# Nanobody design against a Fido domain-containing protein

The target is a Fido domain-containing protein from Verrucomicrobiota.

Target sequence: MNEPNWITKEECLAFHSMLIAHFGGSDGMRDEGKLDASLNRPKQQLYYEQATLLQLAATYASGIVKSHPFMDGNKRTGLMTCQLFLESNGYLFEASEEEAALQIIALADCRLSDEQLTQWLEANCSKK

Starting nanobody, numbered sequentially rather than by an antibody scheme: EVQLVESGGGLVQAGGSLRLSCVASGIDIYYRIMAWYRQPPGNERDWVATIALGMTAYADSVKGRFTVSRDNAKNTLYLQMNSLEPEDTATYYCWDLRHRIWGQGTLVTVSS

All structures and binding outcomes here are computed, and none is measured.

## The CDR loops against the target helices

In round 1, the predicted effect of I33->V + A57->D is weaker binding than the starting nanobody, which remains the working design. Binder I33 in CDR1 lies against target E11, A14 and F15, and binder A57 in CDR2 against target M18. The variant cannot be placed reliably on the target, so its contacts offer no explanation.

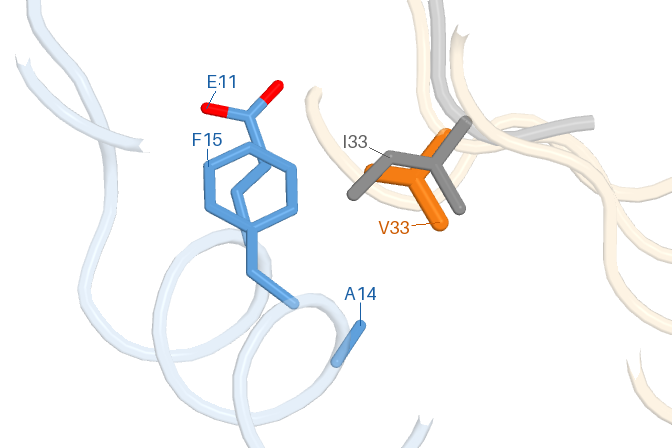
Binder I33->V beside target E11, A14 and F15, with the old side chain gray, the new one orange and target residues blue. In every panel, a dashed line is a polar contact in that particular model; the discussion ignores those that don't recur across predictions.

In round 2, modelled binding by the Y31->F + T50->I + L97->F variant trails the working design. Binder Y31 rests on target E87, S88 and K128 and hydrogen-bonds to the last. Binder T50 meets target M18, and binder L97 in CDR3 meets target E10 and E11. The new pose is uncertain, but losing the tyrosine hydroxyl or crowding the glutamates with a ring could be costly.

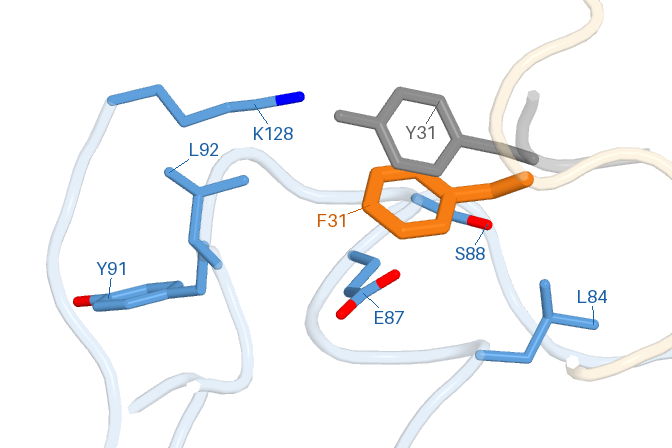
Binder Y31->F, laid onto the earlier pose, near target E87, S88 and K128.

With Y30->K + L97->N in round 3, the predicted association seems to deteriorate. Binder Y30 only grazes target E87, so the loss of leucine packing against target E10 and E11 may matter more. No dependable pose is available to check this.

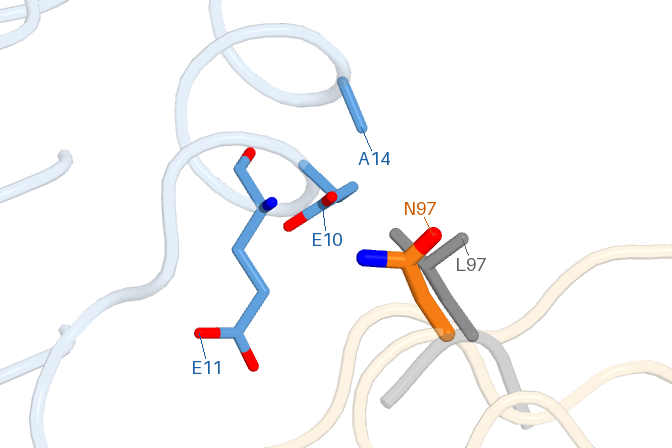
Binder L97->N beside target E10, E11 and A14.

Round 4 brings I51->V + A52->P, and computed binding worsens. Binder I51 hardly reaches target M18, whereas binder A52 sits against target F15 and M18. Proline restricts the backbone and might distort CDR2, although the variant's placement is unresolved.

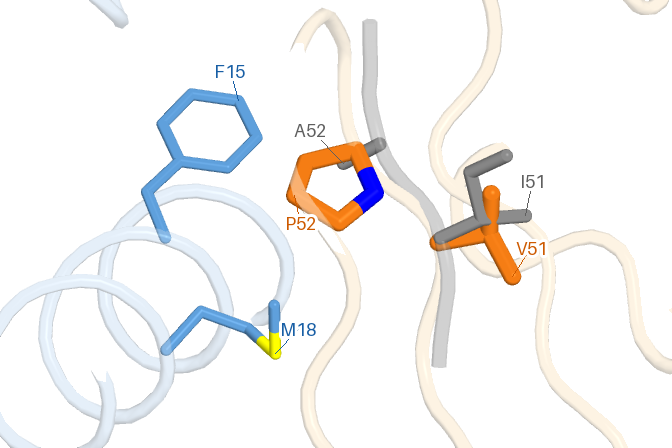
Binder A52->P + I51->V beside target F15 and M18.

Adding Y31->L + I33->L + L53->P + R98->D in round 5 should weaken binding. Besides altering both CDR1 contact residues, it replaces binder L53, which nestles against target M80, Q83 and L84. It also replaces binder R98, which forms a salt bridge with target E11 and a hydrogen bond to the target W6 backbone. Aspartate could repel that glutamate, but four mutations and an uncertain pose leave the cause open.

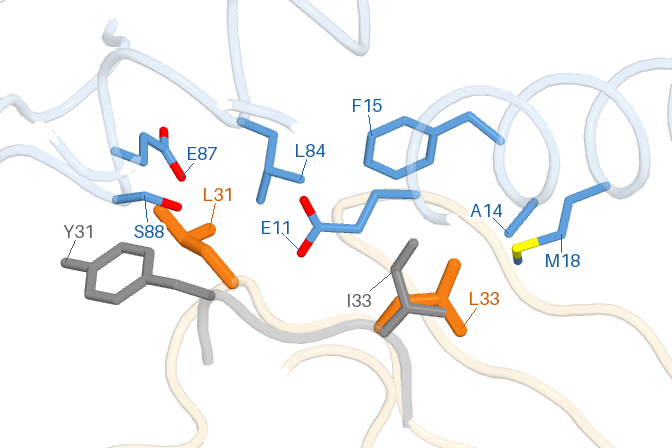
Binder Y31->L + I33->L, laid onto the earlier pose, near target E11, F15, E87 and S88.

After I33->W + I51->M in round 6, the binder is predicted to hold the target more loosely than the working design does. The new contacts are unknown. Tryptophan may be too large for the space isoleucine occupies beside target E11, A14 and F15.

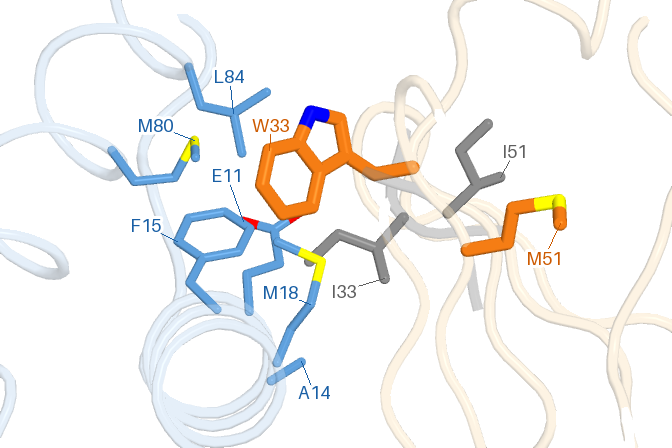
Binder I33->W + I51->M among target E11, A14, F15 and M18.

For Y31->H + R98->M in round 7, the computed change in binding is a decrease. No trustworthy pose emerges. Neutral methionine cannot reproduce arginine's salt bridge to target E11, and histidine may cover target E87 and S88 less well than tyrosine.

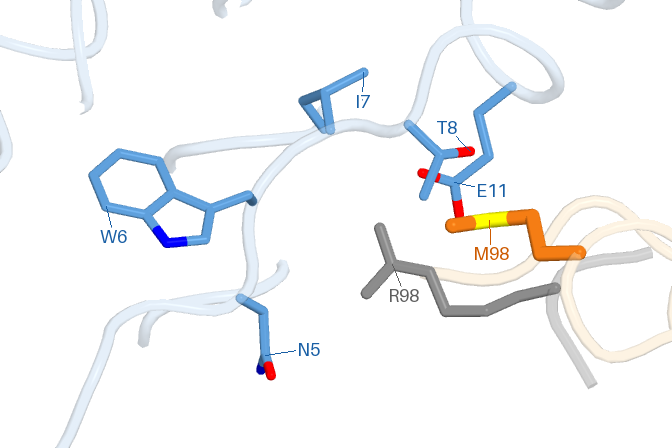
Binder R98->M, laid onto the earlier pose, near target W6 and E11.

In round 8, predicted binding by the I33->H + T56->Y variant falls behind the working design. Binder T56 only brushes target M18 and H22, while binder I33 lies on a partly nonpolar patch around target F15. A polar ring may suit that patch poorly, though the variant's contacts cannot be established.

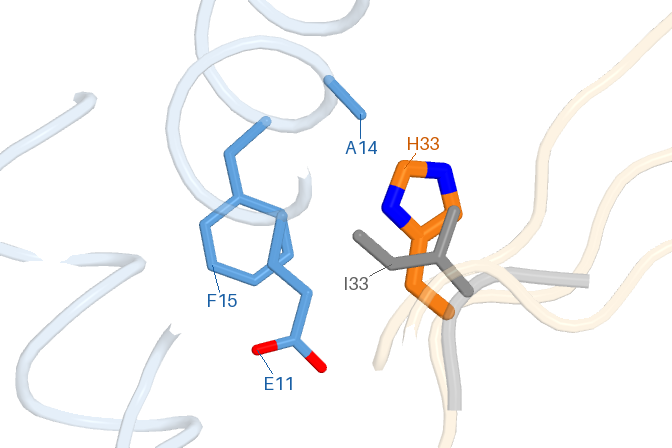
Binder I33->H beside target E11, A14 and F15.

With Y30->R + T56->I + L97->S in round 9, the modelled association appears to weaken, again without a reliable pose. Binder Y30 and T56 have little contact to lose. The likelier cost is serine's shorter reach toward target E10 and E11.

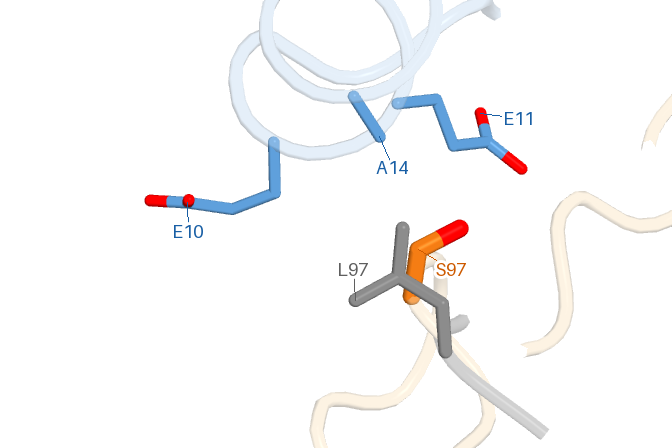
Binder L97->S beside target E10, E11 and A14.

## CDR2 and the surface around target F15 and M18

Round 10 introduces Y30->S + I33->V + A52->V + M55->L, and predicted binding holds about level. Binder S30 has no stable contact, and binder V33 keeps target E11 and F15 but loses A14. Binder V52 adds target L84 to alanine's contacts. Binder M55 lies against target M18, L19, F23 and M80, whereas leucine meets target L19, H22 and M80. Gains and losses may cancel, and the starting nanobody stays the working design.

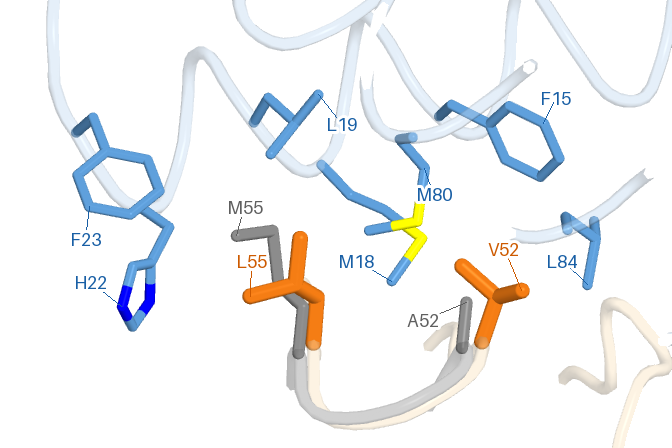
Binder M55->L + A52->V among target F15, M18, L19, H22, M80 and L84.

Adding R32->H + M55->L + A57->D + L97->V in round 11 should tighten binding, and this variant becomes the working design. Binder L55 again meets target L19, H22 and M80. Binder D57 keeps target M18, binder V97 keeps target E10 and E11, and binder position 32 has no lasting contact before or after. Unchanged binder R98 trades its hydrogen bond to the target W6 backbone for one to target S88. The loops may seat better together, but no single mutation can take the credit.

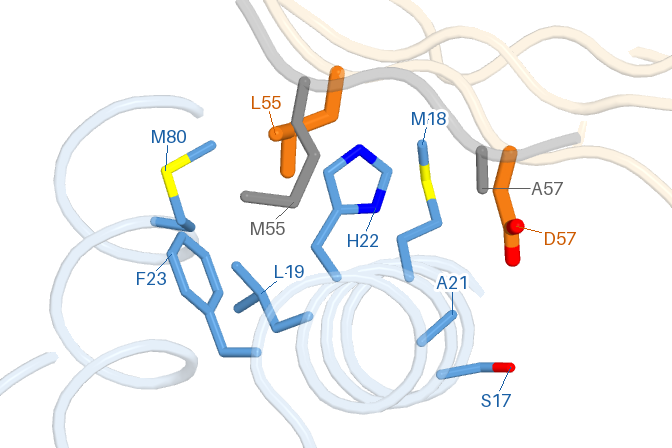
Binder M55->L + A57->D beside target M18, L19, H22 and M80.

After I33->V + H99->N + R100->K in round 12, the binder is expected to grip more tightly than the working design, and all three mutations carry forward. Binder V33 gives up target A14 but keeps E11 and F15. Binder K100 preserves the salt bridge to target E10, and binder N99, like histidine, has no steady partner. Binder D57 gains a hydrogen bond to target S17, which may help. Binder V33 and D57 are the same pair that fares worse in round 1, so their value seems to depend on the surrounding sequence.

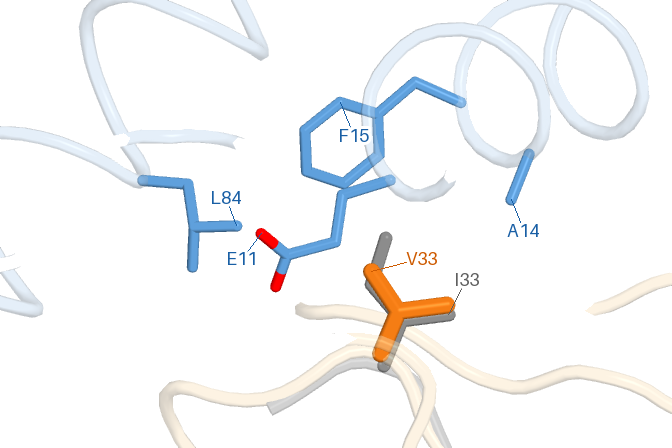
Binder I33->V near target E11, A14, F15 and L84.

## Target E11 and the edges of the interface

For D57->Y + R98->T in round 13, the predicted change is a large drop in binding, and neither mutation is kept. Binder T98 has no stable contact, losing arginine's salt bridge to target E11 and hydrogen bond to target S88. The pose also changes. Whereas binder D57 meets target S17 and M18, tyrosine lies against target N5, L84 and S88 and hydrogen-bonds to E11. Losing the arginine anchor, adding a bulky ring, or both may drive the move.

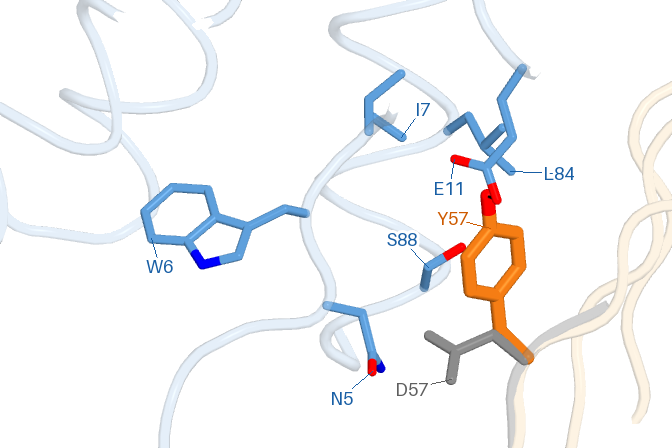
Binder D57->Y, with the old binder laid onto the new pose, near target N5, E11, L84 and S88.

In round 14, computed binding by the Y30->R + A52->V variant surpasses the working design, which it replaces. Binder R30 has no steady contact where tyrosine skims target E87. Binder V52 keeps target F15 and M18 and reaches L84, plausibly filling nonpolar space that alanine leaves empty. The hydrogen bond from binder D57 to target S17 disappears, so it seems dispensable.

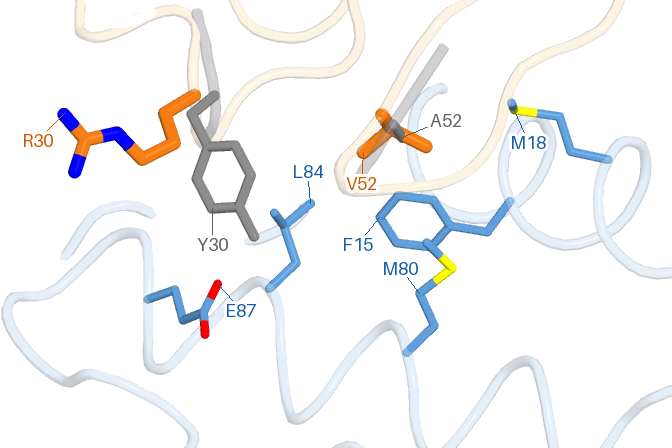
Binder A52->V + Y30->R near target F15, M18, L84 and E87.

With G54->K + T56->I in round 15, the predicted association seems to improve, and both mutations join the working design. Binder K54 just reaches target E97, where glycine has no steady contact, and might add some charge attraction. Binder I56 retains threonine's backbone hydrogen bond to target H22. Binder V33 and V52 both lose their packing against target F15, so the contacts do not readily explain the gain.

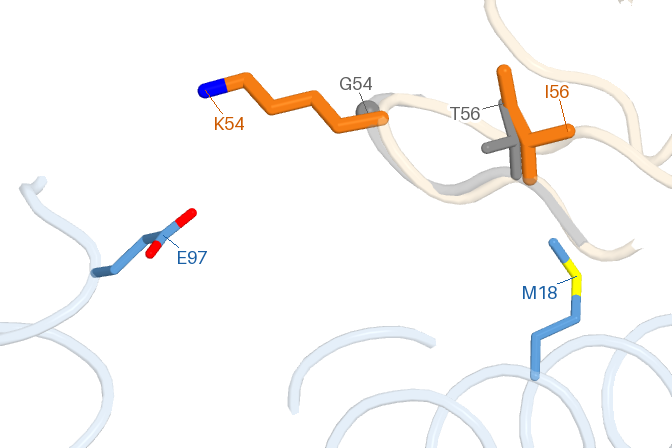
Binder T56->I + G54->K near target M18 and E97.

Round 16 tries H32->R + I56->V + V97->G + R98->S, and modelled binding worsens sharply, so the working design stands. Binder R32 turns a faint contact with target E11 into a salt bridge, and binder V56 keeps the backbone bond to target H22. However, binder G97 only grazes target T8, E10 and E11, and binder S98 offers just a hydrogen bond to target E11 in place of arginine's network. Binder Y31 also loses a backbone hydrogen bond to target S88, and binder L55 loses target L19. The new salt bridge apparently cannot offset the stripped CDR3.

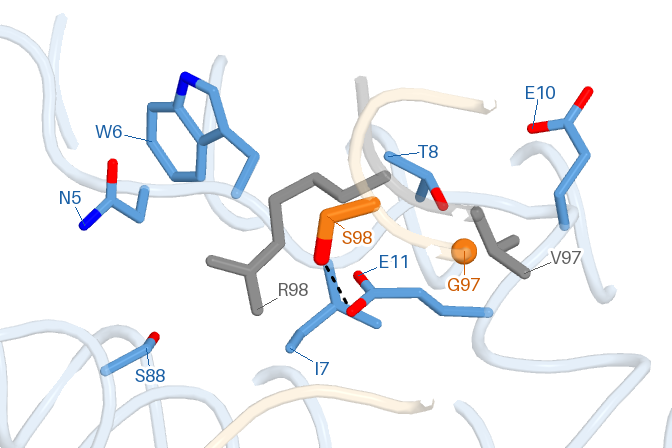
Binder R98->S + V97->G near target T8, E10, E11 and S88.

Adding L55->M + V97->I in round 17 should make binding weaker, and neither mutation is adopted. Binder position 55 still meets target M18, L19, H22 and M80, and binder position 97 still meets target E10 and E11. Binder R30 now lies close to the like charge of target K128. That repulsion or a subtly poorer fit could be responsible, but the unchanged packing partners explain little.

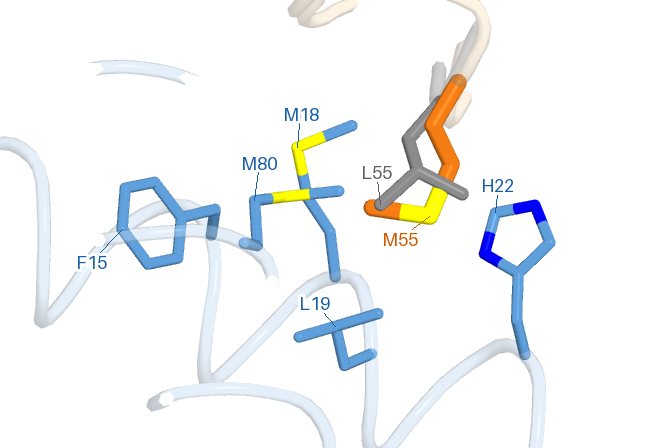
Binder L55->M beside target M18, L19, H22 and M80.

## The whole interface

The best design overall comes from round 15. It has a confidently modelled interface and is predicted to bind far better than the start. It carries Y30->R + R32->H + I33->V + A52->V + G54->K + M55->L + T56->I + A57->D + L97->V + H99->N + R100->K.

Final sequence: EVQLVESGGGLVQAGGSLRLSCVASGIDIRYHVMAWYRQPPGNERDWVATIVLKLIDYADSVKGRFTVSRDNAKNTLYLQMNSLEPEDTATYYCWDVRNKIWGQGTLVTVSS

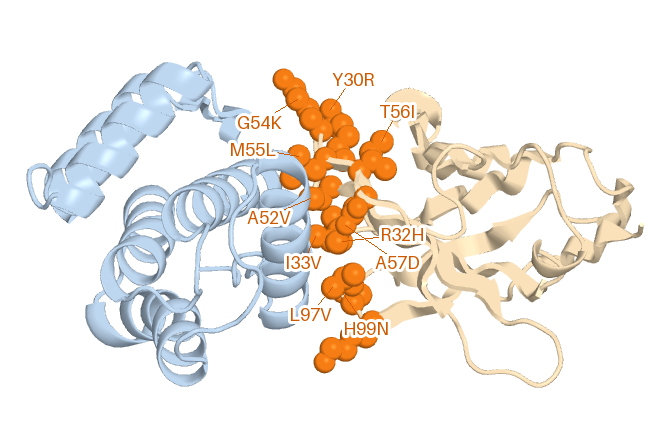
The final complex, with the target pale blue, the binder pale orange and side chains that differ from the start as orange spheres.

The predictions favor aliphatic side chains in CDR2, where binder V52, L53 and L55 together cover target M18, L19, M80 and L84. Binder T50 and D57 also lean on target M18, and binder position 56 makes a backbone hydrogen bond to target H22 with threonine, isoleucine or valine.

On the acidic side, they favor positive charge in CDR3, with binder R98 paired to target E11, binder K100 paired to target E10, and a compact valine at binder position 97. In CDR1, they favor binder Y31 against target E87 and S88, and a small branched residue at binder position 33.

The predictions disfavor every variant that replaces binder Y31 or R98. The same goes for those with leucine or a ring at binder position 33, proline at 52 or 53, tyrosine at 57, or glycine, a polar residue or phenylalanine at 97. Every round combines mutations, so each of these preferences is an inference from the combinations tried.